User: A methionine lies in the middle of a largely helical site on the bacterial UPF0178 protein SAMN02745118_01630. How does this 63-residue minibinder meet it?

Target: MKILVDADACPVKDLIIEIAAKVNYQVTLVSSVSHWSNSIDNNELVKYIVVDNLPEAADMKIINLANCGDVVITQDYGLAAMLLGKEVKVLSPRGKLFTDENINYLLSKRHHSAKLRRSGNKTKGPSKYSKSDRKRFERVLKEII

Starting binder: NIPLKTFLIGTFLLYREVFRLEERALKLGEGDDKEVERLFNIMMKFMKEYRKVLKEYVKEQNQ

Folding the sequences together gives this model.
């Protein structure tokens, strides 16, 4: 069992590595950007993969590497929806667990919010990443590994 | 015969393009509400079918 991270959009890579070390799980960080090495420590359980700077390169790598029972950390609803087909546990950096039971609702909610914006209504954008987001993420990650 | 893994990768890329098109239609406000709703429904159906196929593939690999 391993943890795969969409590293370009993940503010809690340090926390993921810390938690994974306690259970001796491998962490694979997948990144499409050139500054991937600036905070990676020499942990033997951490693997860092740089992919080409192409739109779907990281998504392709993650879905290809993910196996049943693995954990993927991503904010991408489309990738999450597809990973659920591989029986992968999918968790957002803000602590949202994607499931077969909630994914259709979440996609519909995204669609409805976008429709409101088309008609001139304002919806809340994403808030700044907070300490409560970090705590929720930590709690949920510990529960699913 | 196309190997199953190659087929699944190819359909994944197609799905991502359809998903991106739906996101762009919503963000840019292109098309009327009825056509945007049709695109969304197509996306939901495609995603459900893809997930079913992928779950069957995973079961075959684990046996």
């Amino acid at each position: 069992m391993k943890i795969l991270v969409d590293a370009d959009a993940c503010p809690v890579k340090d926390l993921i590595i810390e938690i994974a070390a306690k259970v001796n799980y491998q962490v694979t960080l997948v990144s499409s950007v050139s500054h991937w090495s600036n905070s990676i420590d020499n942990n033997e359980l951490v693997k860092y993969i740089v992919v080409d700077n192409l739109p779907e390169a990281a998504d392709m790598k993650i879905i290809n590497l993910a196996n049943c029972g693995d954990v993927v950390i991503t904010q991408d609803y489309g990738l999450a929806a597809m990973l659920l087909g591989k029986e992968v546990k999918v968790l957002s950096p803000r602590g949202k667990l994607f499931t077969d039971e909630n994914i259709n609702y979440l996609l519909s909610k995204r669609h409805h919010s976008a429709k409101l914006r088309r008609s001139g209504n304002k919806t809340k954008g994403p808030s700044k990443y907070s300490k409560s987001d970090r705590k929720r993420f930590e709690r949920v990650l510990k529960e699913i590994i | 015969n196309i190997p199953l893994k190659t087929f699944l990768i190819g359909t994944f890329l197609l799905y991502r393009e359809v998903f991106r098109l739906e996101e762009r239609a919503l963000k840019l406000g292109e098309g009327d509400d009825k056509e945007v709703e049709r695109l969304f429904n197509i996306m939901m159906k495609f995603m459900k079918e893809y997930r079913k196929v992928l779950k069957e593939y995973v079961k075959e690999q684990n046996q």

Reply: Its two helices surround that residue, target Met82, with Phe12, Tyr15 and Tyr50, while acidic side chains nearer the connecting loop face a basic stretch of the target. All structures and binding outcomes here are computed predictions, not measurements.

User: What do E23R and E37R do together?

Reply: Computed binding goes down. Binder Glu23 forms a salt bridge with target Arg110, and Glu37 engages target His111 and Lys115; the variant has no reliable pose. Charge repulsion is plausible, though neither change is isolated.

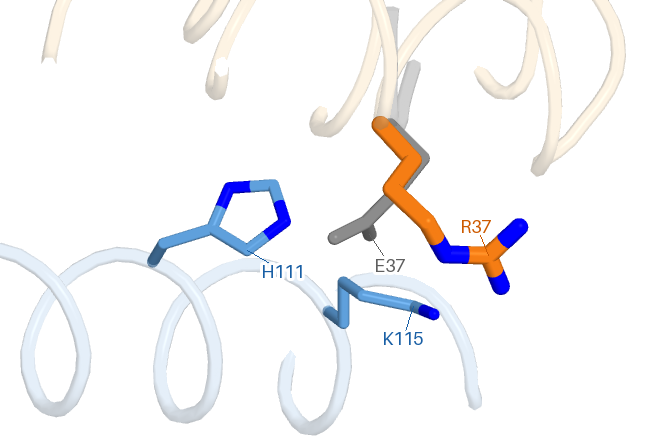
E37R is shown near target His111 and Lys115, with the old side chain gray, the new one orange and target residues blue. In every panel, a dashed line is a polar contact in that particular model; the text counts only contacts that most of the models share.

User: And K48S, in the second helix?

Reply: Predicted affinity holds steady. Binder Lys48 only grazes target Asn104 and serine makes no lasting contact, so there seems little to lose. The parent sequence, the best so far, stays.

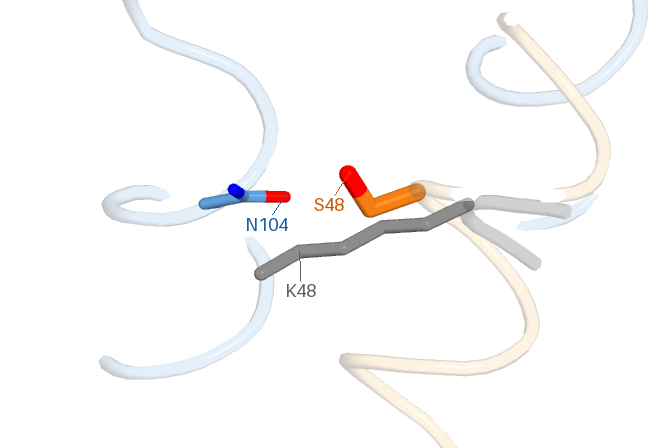
K48S is shown beside target Asn104.

User: What about E30P, in the loop?

Reply: Computed binding is about the same, so the change is not kept. Either residue just brushes target Arg118. Binder Gly31 loses its backbone hydrogen bond to that arginine, while Leu26 gains packing against it.

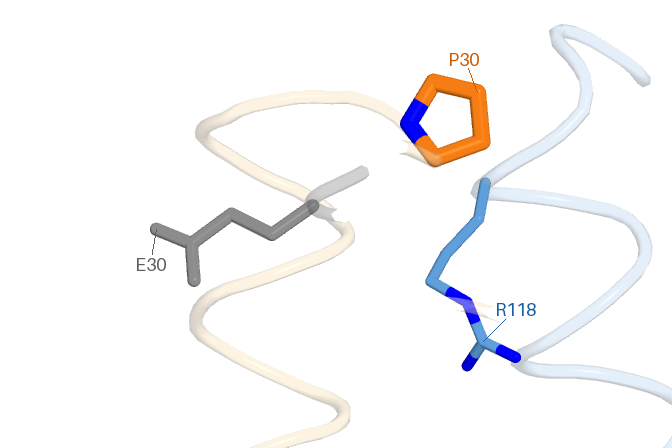
E30P appears near target Arg118, with the old binder laid onto the new pose.

User: How does E37L fare?

Reply: It is a poorer predicted binder, with no dependable pose. Leucine cannot reproduce the glutamate's hydrogen bond to target His111 or its salt bridge with Lys115, which probably explains the drop.

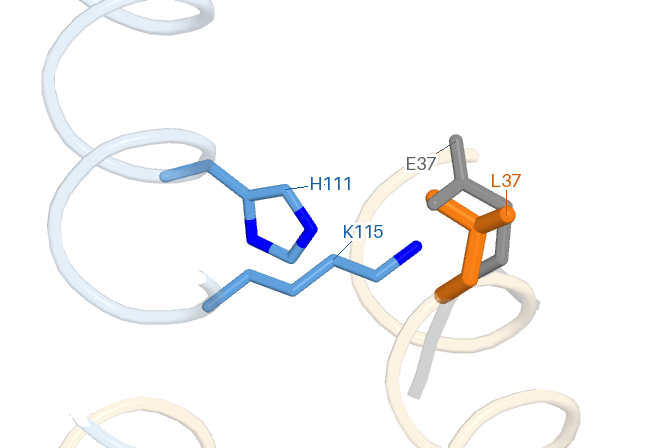
E37L is shown with target His111 and Lys115.

User: What happens with L8Q, in the first helix?

Reply: Predicted affinity rises sharply, and this becomes the parent sequence. Binder Leu8 has no steady contact, whereas glutamine lies against target Met60, Ile63 and Met82 and hydrogen-bonds to Asn64. Its amide tip may suit the polar rim of this hydrophobic patch. Contacts also shift elsewhere, with binder Ala25 reaching target Arg118.

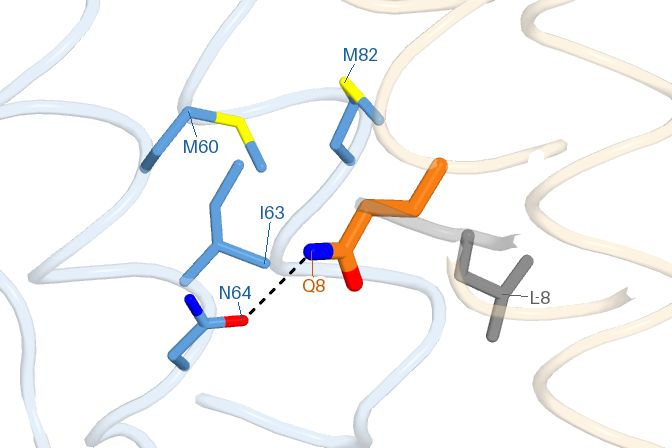
L8Q appears among target Met60, Ile63, Asn64 and Met82, with the old binder laid onto the new pose.

User: And F12Y?

Reply: Computed binding stays level, and the parent sequence stands. Both rings rest against target Glu56, Asp59, Met60 and Met82. Tyrosine adds a hydrogen bond to Asp59, but binder Arg16 loses its packing against target Glu56.

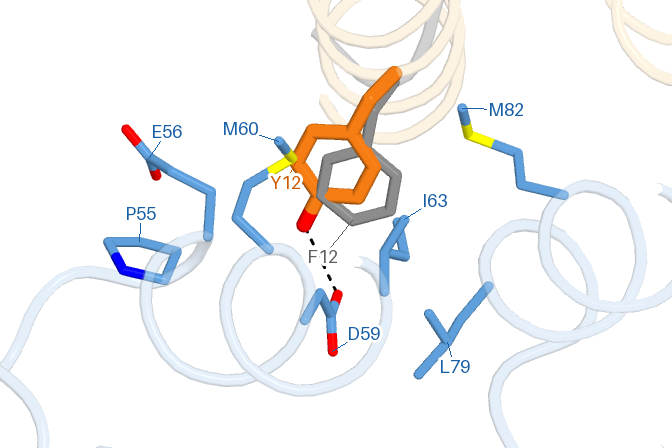
F12Y is shown with target residues including Glu56, Asp59, Met60 and Met82.

User: What does E22M do?

Reply: It is predicted to destabilize the complex greatly. Glu22, in the binder's first helix, hydrogen-bonds to target His111 and touches Ala114. Methionine yields no reliable pose, perhaps because it lacks the carboxylate that suits this basic region.

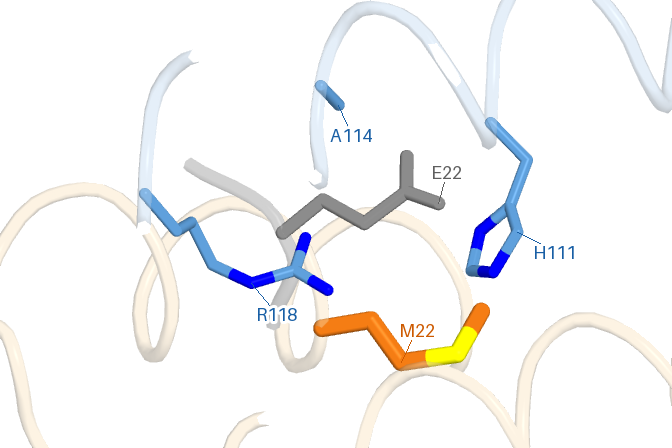
E22M appears near target His111, Ala114 and Arg118, with the variant laid onto the earlier pose.

User: How about R20P?

Reply: Computed binding goes down steeply, and the binder cannot be placed with confidence. Its Arg20 hardly reaches target Glu56, so lost contact explains little. More likely, proline disrupts the first helix, having no backbone amide hydrogen to donate.

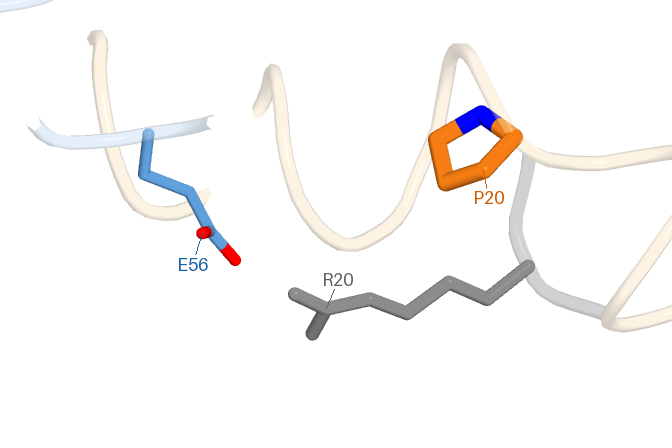
R20P appears near target Glu56, with the variant laid onto the earlier pose.

User: Suppose L26D comes with Y50I?

Reply: Predicted affinity falls a long way. Binder position 26 trades packing against target Arg117 for a salt bridge with Arg118, while Ile50 scarcely reaches target Met82, which tyrosine covers. Binder Phe12 also loses target Met60 and Met82. Lost packing may outweigh the new charge pair, but neither change can be blamed alone.

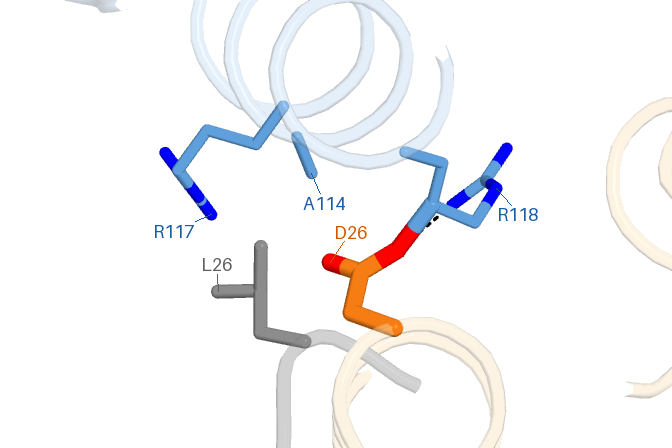
L26D is shown with target Ala114, Arg117 and Arg118.

User: And E22R?

Reply: This is a far poorer predicted binder. No trustworthy pose remains to replace the glutamate's hydrogen bond to target His111. Since neutral methionine also fares badly, losing the carboxylate is a likelier common cause than repulsion alone.

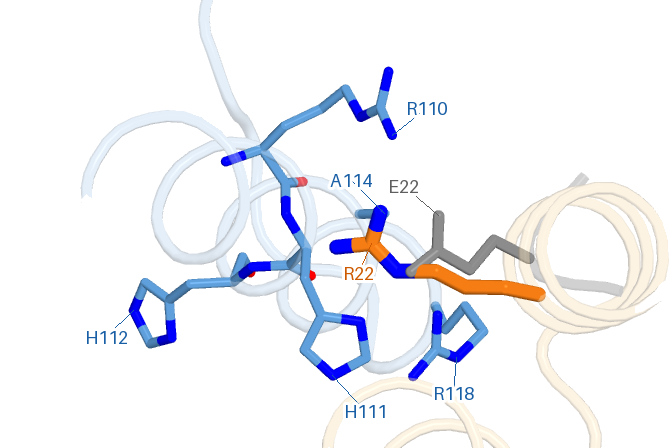
E22R appears near target Arg110, His111, His112, Ala114 and Arg118, with the variant laid onto the earlier pose.

User: What about M47W, in the second helix?

Reply: Computed binding goes down heavily. Binder Met47 fits against target Gly78, Ala81 and Met82, whereas tryptophan gives no settled pose. Its rigid double ring may be too bulky so close to the target's helix.

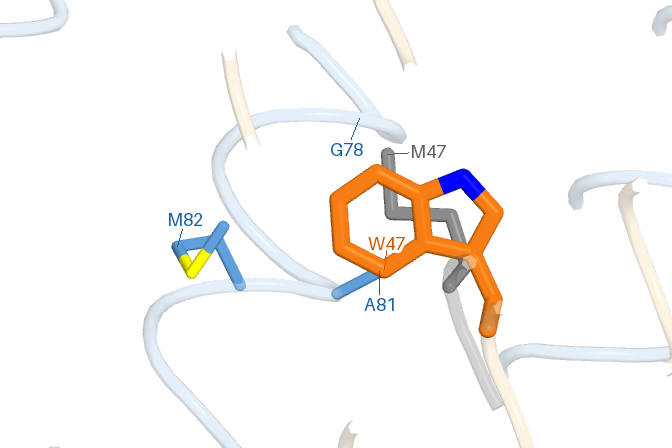
M47W is shown with target Gly78, Ala81 and Met82.

User: What if F12Y is paired with V36I?

Reply: The pair is predicted to stabilize the complex, and both enter the parent sequence. Binder Tyr12 again hydrogen-bonds to target Asp59, and Ile36, like valine, leans on target Arg118. F12Y alone makes no clear difference, which points to V36I or the combination, though the contacts don't show why.

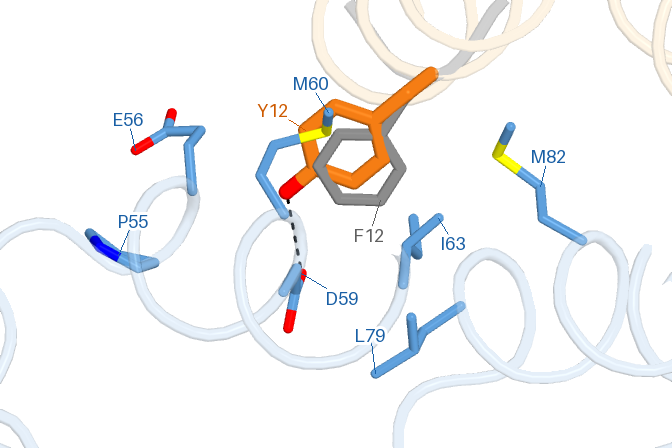
F12Y is shown in this pairing with target residues including Glu56, Asp59, Met60 and Met82.

User: And R16M with M47F?

Reply: Predicted affinity falls sharply. Binder position 16 gives up a salt bridge with target Asp76 for packing against Glu56. Binder Phe47 keeps target Ala81 and Met82 but swaps Gly78 for Leu107, and binder Arg51 loses Ala81. The missing charge, the stiffer ring or both could be responsible.

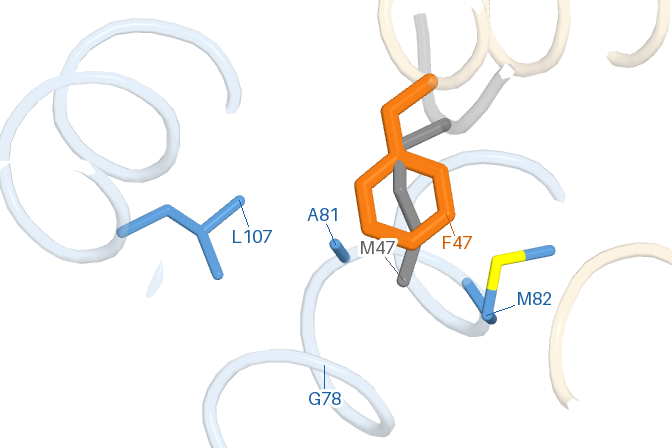
M47F is shown with target Gly78, Ala81, Met82 and Leu107.

User: How does L54S do?

Reply: It is a better predicted binder and becomes the parent sequence. Leu54, late in the binder's second helix, lies against target Gly85 and Lys86; serine hydrogen-bonds to the Gly85 backbone. Binder Lys55 gains hydrogen bonds to the backbone of target Leu84 and Gly85, suggesting that a smaller neighbor allows a closer approach. Binder Gln8, however, loses its bond to target Asn64.

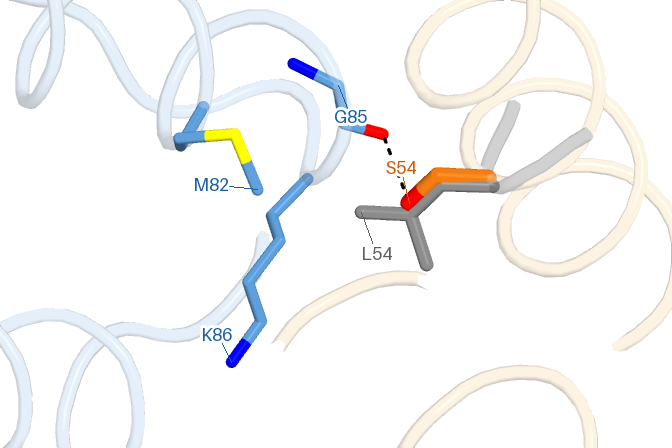
L54S is shown with target Met82, Gly85 and Lys86.

User: What about D33E?

Reply: Computed binding hardly moves, so aspartate stays. Both acids form a salt bridge from the binder's second helix to target Arg118, and glutamate's extra packing there brings no evident benefit.

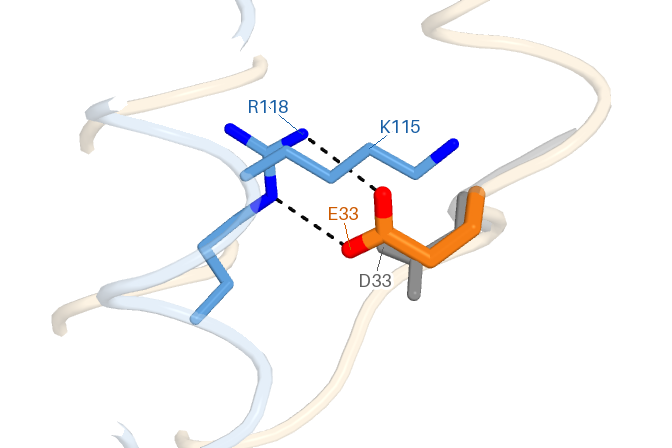
D33E is shown with target Lys115 and Arg118.

User: And F19Y with L28D?

Reply: Predicted affinity is essentially unchanged, and neither is kept. Binder Tyr19 reaches target Arg110, where the parent sequence's phenylalanine has no steady partner. Binder position 28 makes no lasting contact either way.

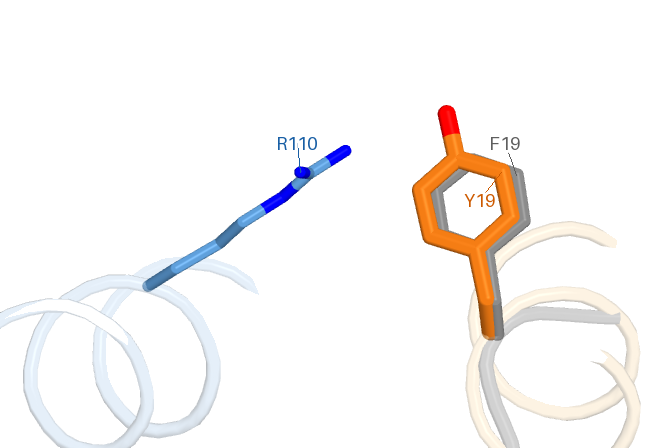
F19Y is shown beside target Arg110.

User: What does L26F do?

Reply: It is a comparable predicted binder, so leucine remains. Both side chains lie against target Arg117 and Arg118, whose long aliphatic stems seem to accept either hydrophobic shape.

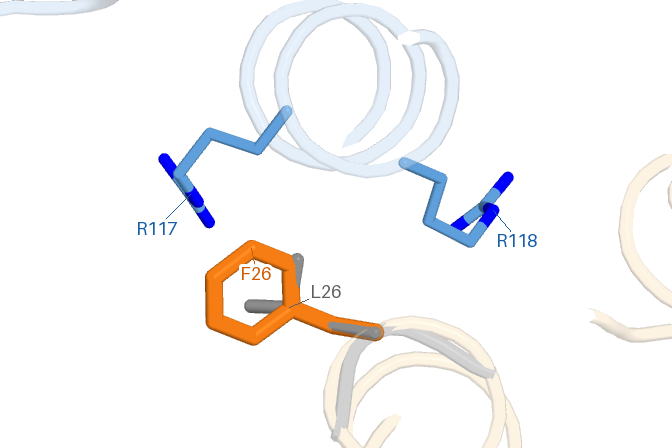
L26F is shown with target Arg117 and Arg118.

User: Which variant ranks best overall, and what does this target want?

Reply: The one carrying L8Q, F12Y, V36I and L54S is a far better predicted binder than the start, with a confidently modelled interface.

Its sequence: NIPLKTFQIGTYLLYREVFRLEERALKLGEGDDKEIERLFNIMMKFMKEYRKVSKEYVKEQNQ

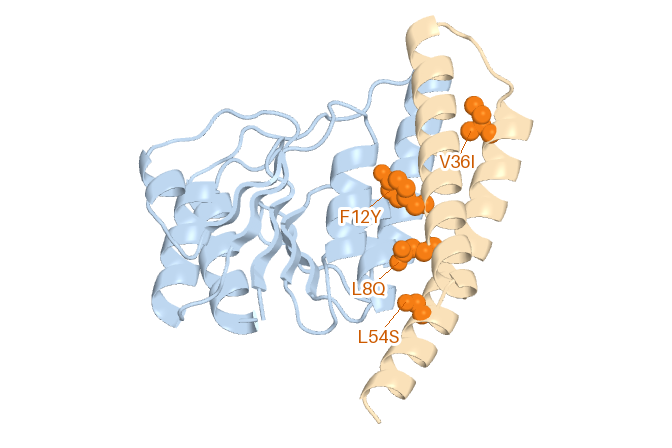
The whole final complex shows the target in pale blue, the binder in pale orange and side chains that differ from the start as orange spheres.

The predictions favor surrounding target Met82 with binder Gln8, aromatic rings at 12 and 50, and a flexible methionine at 47. Near target Gly85, they prefer small, polar serine to leucine at binder position 54, with it and Lys55 hydrogen-bonding to the target's backbone.

Along the target's basic helix, they favor binder Glu22 and Glu37 facing His111, an acid at binder position 33 for Arg118, and hydrophobic side chains at binder positions 26 and 36 against the arginines. Binder Phe40 and Met44 cover target Leu107, though no variant tests them.

They disfavor losing the carboxylate at 22 or 37, proline at 20 and tryptophan at 47. L26D with Y50I and R16M with M47F are also disfavored, though that evidence applies only to the pairs.